Interviewer: The target is a response regulator receiver modulated diguanylate cyclase from Magnetospirillum, possibly just one domain of it.

Target sequence: MVMTDPIRILIVDDEPANIQILHAAVSPLGPVQFARSGEQALKLARANPPDVVLLDVVMPDLDGFAVTRALRADPATAGMMVVLVSGSSADADVECGLESGADDFIAKPVAPALIRQRVRLLAELAHRRR

Starting minibinder: NLYERALRRFIREYEDGDGELVEIFESAFVRAREVSDDPNEIFEALLEIFEEGGDEELMDLQFEFFNMLVAELEEEERRRR

Modelled complex:
Amino acid sequence: MVMTDPIRILIVDDEPANIQILHAAVSPLGPVQFARSGEQALKLARANPPDVVLLDVVMPDLDGFAVTRALRADPATAGMMVVLVSGSSADADVECGLESGADDFIAKPVAPALIRQRVRLLAELAHRRR
Amino acid sequence: NLYERALRRFIREYEDGDGELVEIFESAFVRAREVSDDPNEIFEALLEIFEEGGDEELMDLQFEFFNMLVAELEEEERRRR
């Protein structure tokens, strides 16, 4: 497994416009799947485990912090790389992200080159831990 | 081809009485395929069209189809090894 292997990515966001922006940024890195709710994200992550989850913080039913905690609590998904994507960079939101166990926190609007760089780095770290 | 097989399977498995929605999706997919063979370009073209039209149900159908397509492609890759 080397850095040129395709990176499996799960995008979790309830807004199609946000999904479009993230997909355009990261789809060159590998195959992408989509969830529009926290519950769907957990189901997909277990059924087809991604290397990296791009996870919106604000969602109607189960927010990104709660999804992160659920992923960490299940041994099958506990090691997944999780990037929280938020419209807020407030210190409290960053602190909540760290306490939930996320690997990175990126503020909106998302710079495509930045998120590609972060996803590559996290996927490489995941590969090395294997 | 793999895309056409995946589309036929998707249509068969998502039979729910809303044949018009599925027909609209199929027609849009076939037209996008005439321009590009790249699944990422097809996905983005479809999403732009459906989002501009405010077609929430078509966007949901699109996400379901492409989630299934990714799973099929990964399964096919494993069988070839």
């Amino acid at each position: 497994m080397v850095m040129t292997d395709p990176i499996r990515i799960l995008i979790v966001d309830d807004e199609p416009a946000n999904i479009q922006i993230l997909h355009a940024a990261v789809s060159p890195l590998g195959p992408v799947q989509f969830a529009r709710s926290g519950e769907q994200a957990l189901k997909l992550a277990r059924a087809n485990p991604p290397d990296v989850v791009l996870l919106d913080v604000v969602m109607p039913d189960l927010d990104g912090f709660a999804v992160t905690r659920a992923l960490r609590a299940d041994p099958a998904t506990a090691g997944m790389m999780v990037v929280l994507v938020s419209g807020s960079s407030a210190d409290a939101d960053v602190e909540c992200g760290l306490e939930s166990g996320a690997d990175d926190f990126i503020a909106k609007p998302v710079a495509p080159a930045l998120i590609r760089q972060r996803v590559r780095l996290l996927a490489e770290l995941a590969h090395r831990r294997r | 081809n793999l895309y056409e097989r995946a589309l036929r399977r998707f249509i068969r498995e998502y039979e729910d009485g809303d044949g018009e929605l599925v027909e609209i999706f199929e027609s849009a997919f076939v037209r996008a395929r005439e321009v590009s063979d790249d699944p990422n370009e097809i996905f983005e073209a479809l999403l732009e069209i459906f989002e501009e039209g405010g077609d929430e149900e078509l966007m949901d159908l699109q996400f379901e189809f492409f989630n299934m397509l990714v799973a099929e492609l990964e399964e096919e890759e494993r069988r070839r090894r």

How does the binder sit?

Designer: Its third helix lies along the target's A17, Q20, H23, A24 and S27. Its fourth runs from the target's P16 and R36, past F34 and Q33, to R8. These structures, and every verdict on binding, are computed rather than measured.

Interviewer: What does the binder mutation E44T do?

Designer: It is predicted to diminish binding. E44 hydrogen-bonds to the target's H23 and rests against A24. Threonine only grazes Q20 and H23, probably lacking the reach.

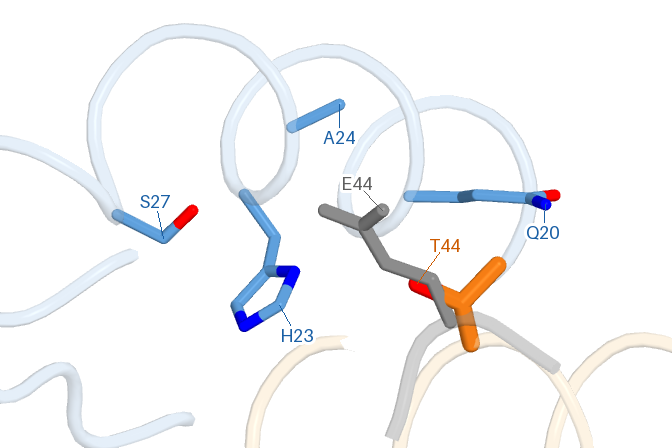
E44T near Q20, H23 and A24, with the old side chain gray, the new one orange and target residues blue. Each close-up shows one of several predicted models, with close polar atoms joined by dashes; the text counts only contacts that most of the models share.

Interviewer: And N40V with F43W?

Designer: Predicted affinity falls sharply, and no reliable pose emerges. N40 normally hydrogen-bonds to the target's S27 backbone, while F43 lies against its H23 and F34. Valine's nonpolar side chain or tryptophan's bulk could be responsible.

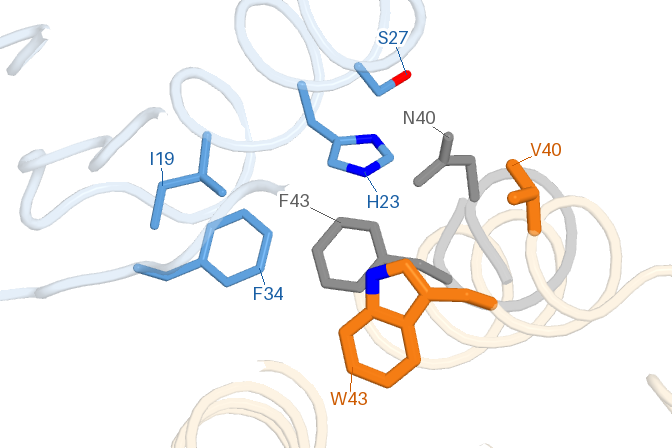
N40V and F43W overlaid on the earlier pose, near H23, S27 and F34.

Interviewer: What about F43Y alone?

Designer: It is predicted to be very harmful, leaving the binder's placement uncertain. Tyrosine adds only a hydroxyl, so the space by the target's H23 and F34 may be tight or unsuited to polar groups.

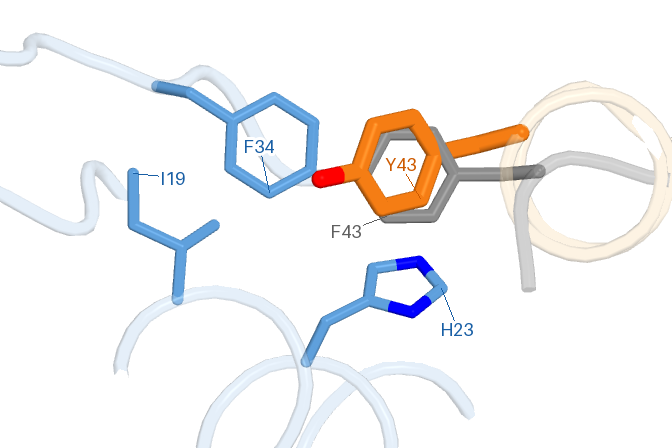
F43Y beside I19, H23 and F34.

Interviewer: How do E56D and F63D fare?

Designer: They are predicted to destabilize the complex severely, with no dependable pose. E56 forms a salt bridge with the target's R36, and F63 covers its P16, I19, F34 and R36. Shortening the acid and putting charge on that largely hydrophobic patch could both hurt.

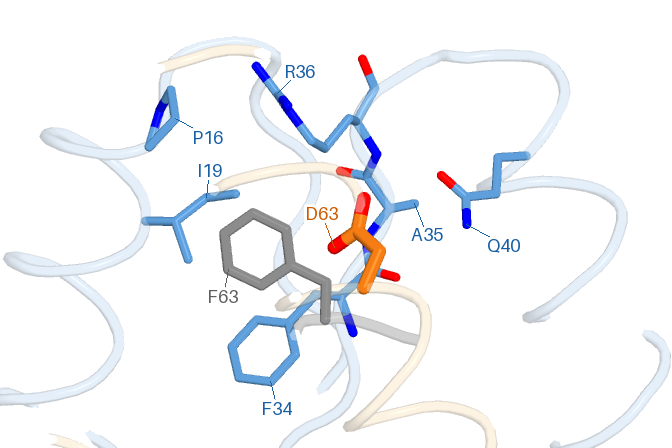
F63D overlaid on the earlier pose, near P16, I19, F34 and R36.

Interviewer: Suppose we combine F43M, E44P, L47M and A71R.

Designer: Predicted affinity plunges, and the pose is unresolved. The original residues meet the target's F34, H23, Q20 and, faintly, Q33. Proline may disrupt the third helix, but no mutation can be singled out.

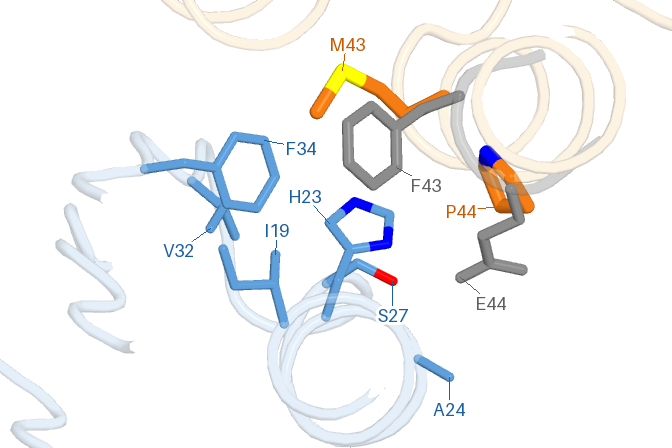
F43M and E44P near H23, A24 and F34.

Interviewer: And E44D, L47H, D60R and E74R?

Designer: This mutant is predicted to be harmful. D44 keeps the hydrogen bond to the target's H23, and H47 gains one to Q20. But R60 loses the salt bridge to R36, and R74, despite new backbone bonds to N48 and P49, sits near the positive R8. Repulsion may outweigh the gains.

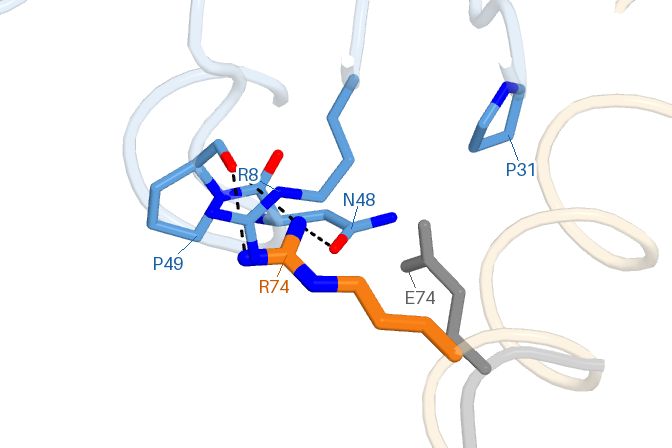
E74R beside R8, N48 and P49.

Interviewer: What happens with E56N and N67W?

Designer: They are predicted to diminish binding greatly, and no clear pose remains. Asparagine at 56 lacks the charge for the target's R36. N67 hydrogen-bonds with the target's strand at Q33 and F34, where tryptophan may be too large.

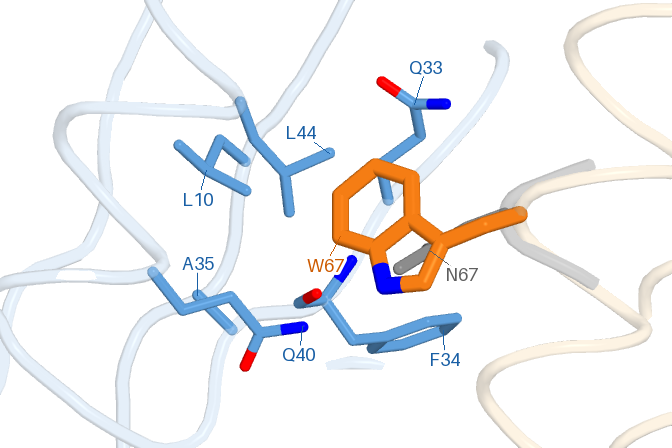
N67W overlaid on the earlier pose, near Q33 and F34.

Interviewer: And D60R by itself?

Designer: It is predicted to destabilize the complex badly, without a credible pose. An acid paired with the target's R36 becomes a like charge, suggesting repulsion. Why the earlier mutant containing D60R suffers less is unclear.

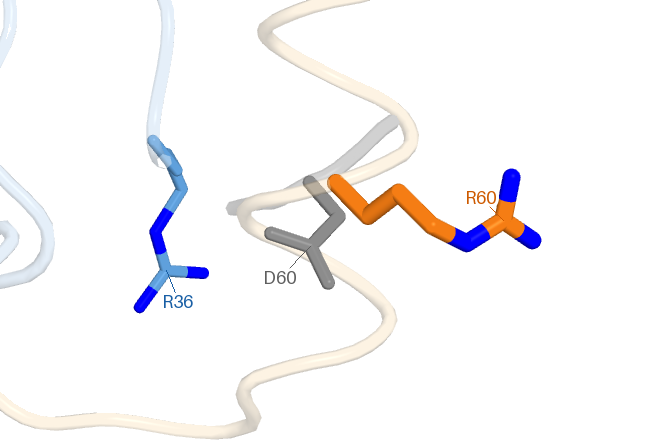
D60R overlaid on the earlier pose, beside R36.

Interviewer: What does E51I do?

Designer: It is predicted to boost binding greatly, and becomes the current lead. Glutamate hydrogen-bonds to the target's A17 backbone, whereas isoleucine settles against P16 and Q20. Nonpolar contact with the proline ring probably repays more than a hydrogen bond that requires pulling a charge from water.

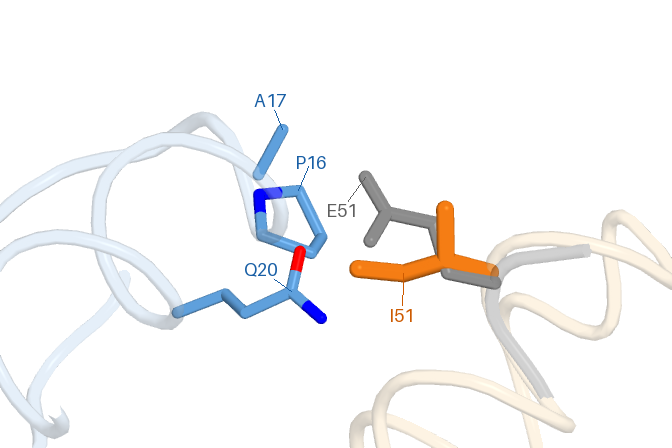
E51I beside P16, A17 and Q20.

Interviewer: On that lead, what about E56N with F66M?

Designer: Predicted affinity drops steeply, and the pose becomes unreliable. F66 only brushes the target's F34, so the lost charge facing R36 is the more obvious suspect, though the pair cannot establish that.

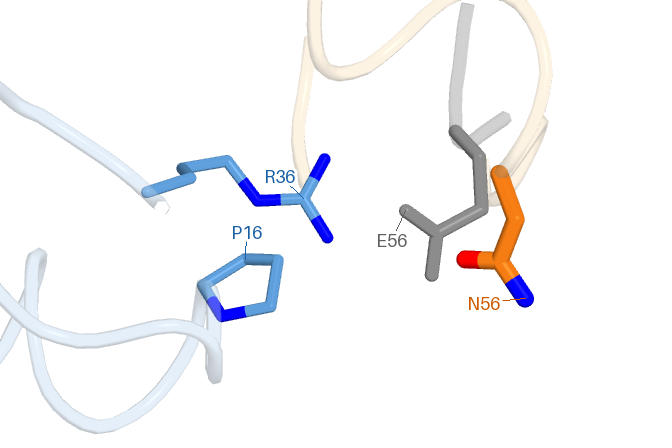
E56N near P16 and R36.

Interviewer: Then E56N alone?

Designer: It too is predicted to be very harmful. The salt bridge to the target's R36 disappears, as does the binder's N67 backbone bond to Q33. D60 leans further onto R36, apparently without compensating. This mutation alone is enough for a large loss.

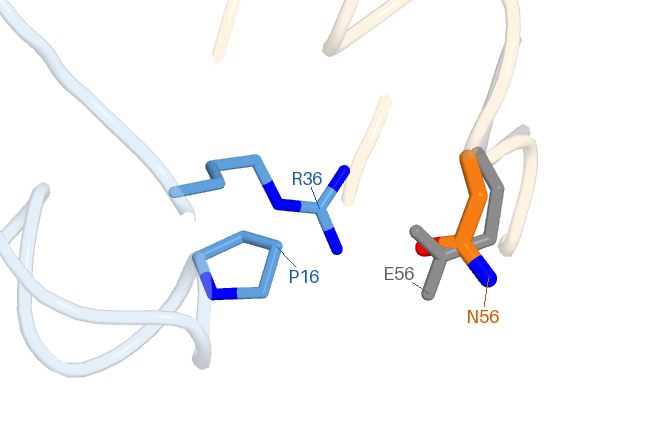
E56N on its own, near P16 and R36.

Interviewer: How about E56K and F63D?

Designer: The pair is predicted to destabilize the complex heavily, leaving no trustworthy pose. Lysine would bring positive charge to the target's R36, and aspartate would remove the hydrophobic cover from I19 and F34.

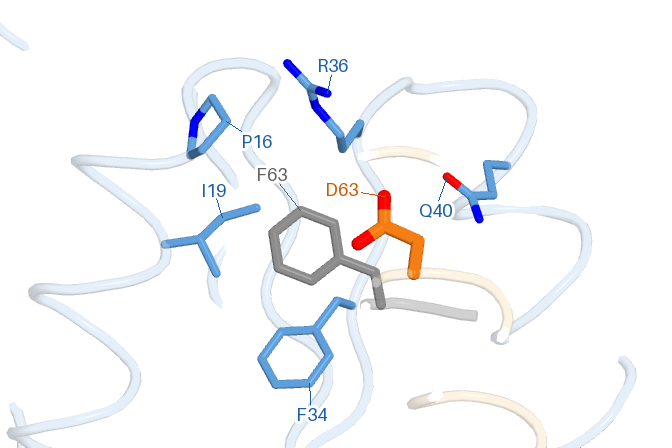
F63D overlaid on the earlier pose, near I19, F34 and R36.

Interviewer: And N40S, E48A, F66L and E74D?

Designer: Predicted affinity falls a long way. S40 lets go of the target's H23 and S27. D74 keeps the current lead's salt bridge to R8 but loses the N48 hydrogen bond. A48 stays marginal, and L66 gains contact with F34. Shorter side chains may loosen both ends of the interface.

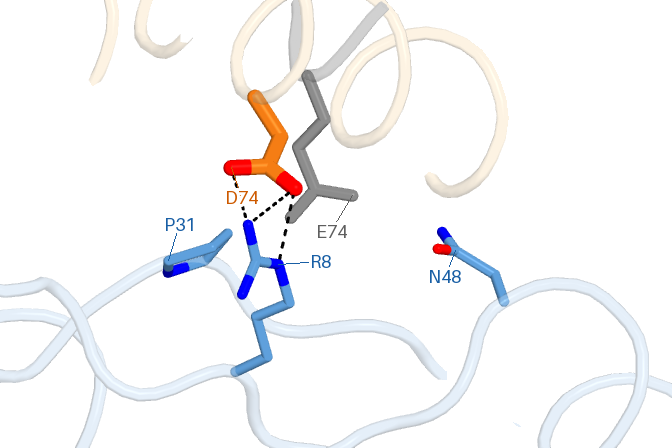
E74D beside R8, P31 and N48.

Interviewer: What about D16G?

Designer: It is predicted to be harmless, with no clear gain, so it is not kept. This binder loop position makes no lasting target contact with either residue.

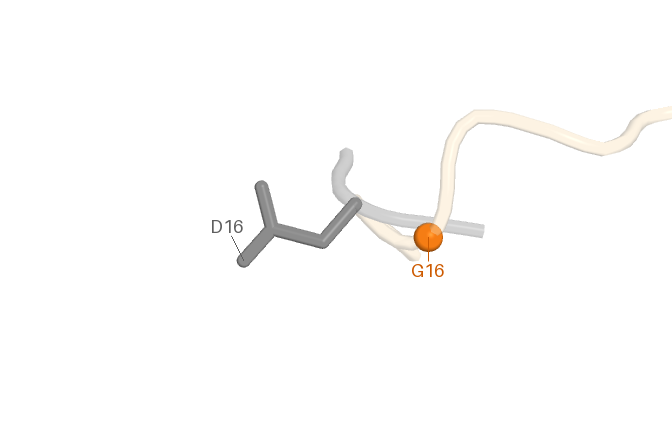
D16G, with no target residue close enough to draw.

Interviewer: And E44F with N67Q?

Designer: They are predicted to diminish binding drastically, with no convincing pose. Phenylalanine cannot reproduce the hydrogen bond to the target's H23, and the longer glutamine may misalign with the F34 backbone.

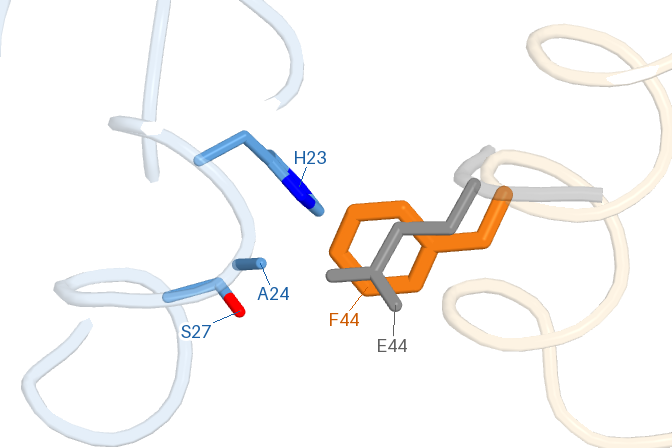
E44F overlaid on the earlier pose, near H23, A24 and S27.

Interviewer: What comes of A6V, I49L, M59I and F63L?

Designer: Together they are predicted to stabilize the complex, and all enter the current lead. I59 still meets the target's P16, while L63 keeps F34 and R36 but gives up I19. Positions 6 and 49 lie off the interface. The contacts don't explain the gain, but 63 evidently need not be aromatic.

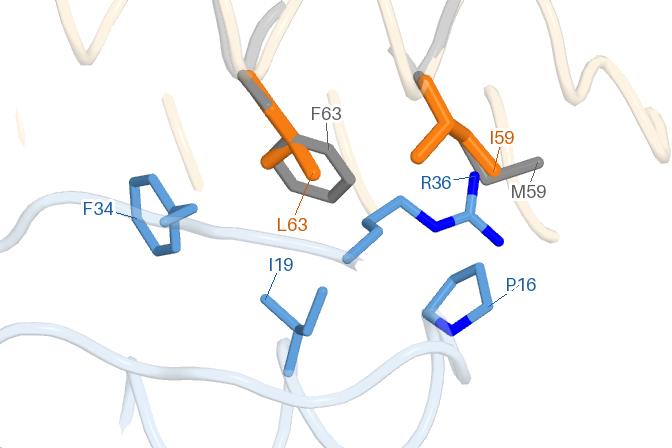
M59I and F63L near P16, I19, F34 and R36.

Interviewer: And Y14H with A71V?

Designer: The pair is predicted to be helpful, and both carry forward. H14 stays clear of the target, and V71 lightly touches its Q33 and N48. The binder's E74 gains contact with P31 and loses its N48 hydrogen bond. Such small shifts leave the cause uncertain.

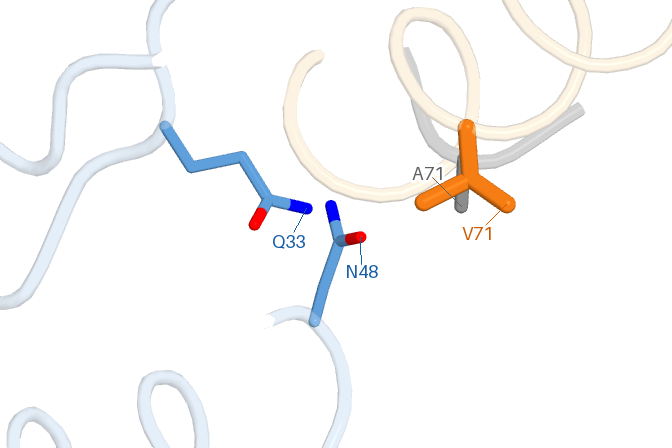
A71V near Q33 and N48.

Interviewer: How do E44L and F66L fare?

Designer: Predicted affinity falls sharply. L44 still touches the target's H23 but loses the hydrogen bond and the A24 contact. L66 meets F34, while the binder's N40, L47 and E74 each lose some packing. The missing bond is a plausible cause, though F66L may contribute.

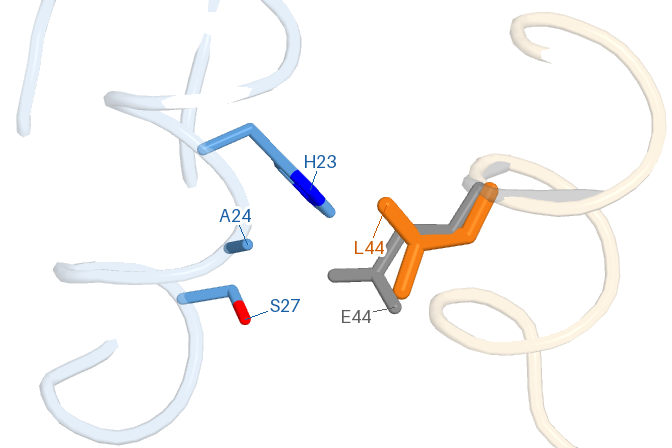
E44L beside H23, A24 and S27.

Interviewer: What about E13K and A45I?

Designer: Predicted affinity holds about level, so the current lead stays. Neither position makes steady target contact, and the binder's E74 slips off P31 at no evident cost.

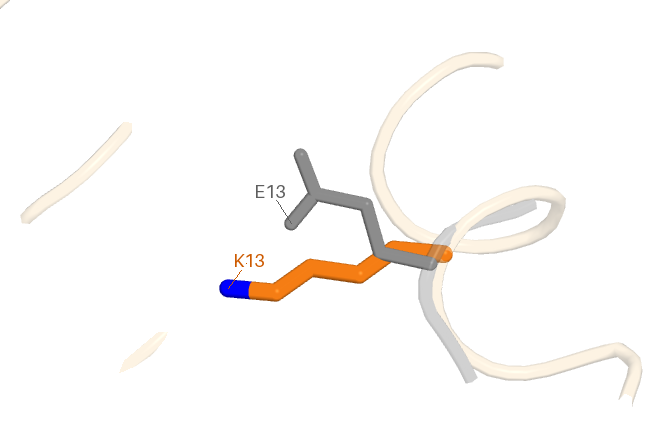
E13K, with no target residue close enough to draw.

Interviewer: Which design comes out best?

Designer: The one carrying A6V, Y14H, I49L, E51I, M59I, F63L and A71V. It is predicted to bind far better than the start, with a confidently modelled interface.

Final sequence: NLYERVLRRFIREHEDGDGELVEIFESAFVRAREVSDDPNEIFEALLELFIEGGDEELIDLQLEFFNMLVVELEEEERRRR

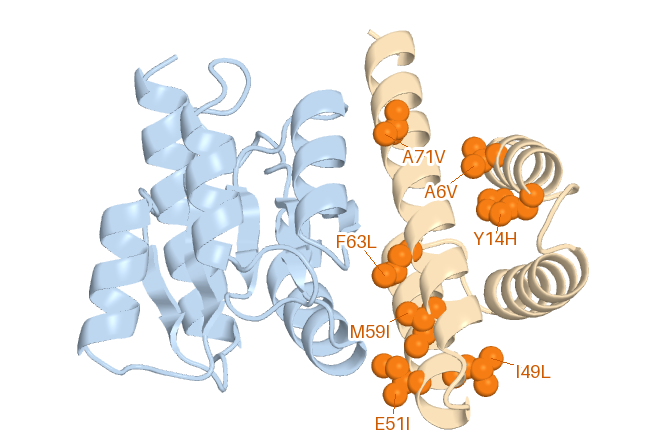
The final complex, with the target pale blue, the binder pale orange and the side chains that differ from the start as orange spheres.

Interviewer: So what does this target want from a binder?

Designer: The predictions favor hydrophobic side chains at binder positions 51 and 59 against the target's P16, especially isoleucine at 51, with L47 against I19 and Q20, and F43 and leucine or phenylalanine at 63 around F34. They favor acids at 56 and 60 for the target's R36, and E44 reaching H23.

The best design also keeps N40 by the target's S27, N67 and V70 along the Q33 strand, and E74 by R8, though these are not varied singly. The predictions argue against removing or reversing the negative charge facing R36, tyrosine at 43 and threonine at 44. On the weaker evidence of combined mutations, they also discourage aspartate at 63, nonpolar residues at 44 and larger side chains at 67.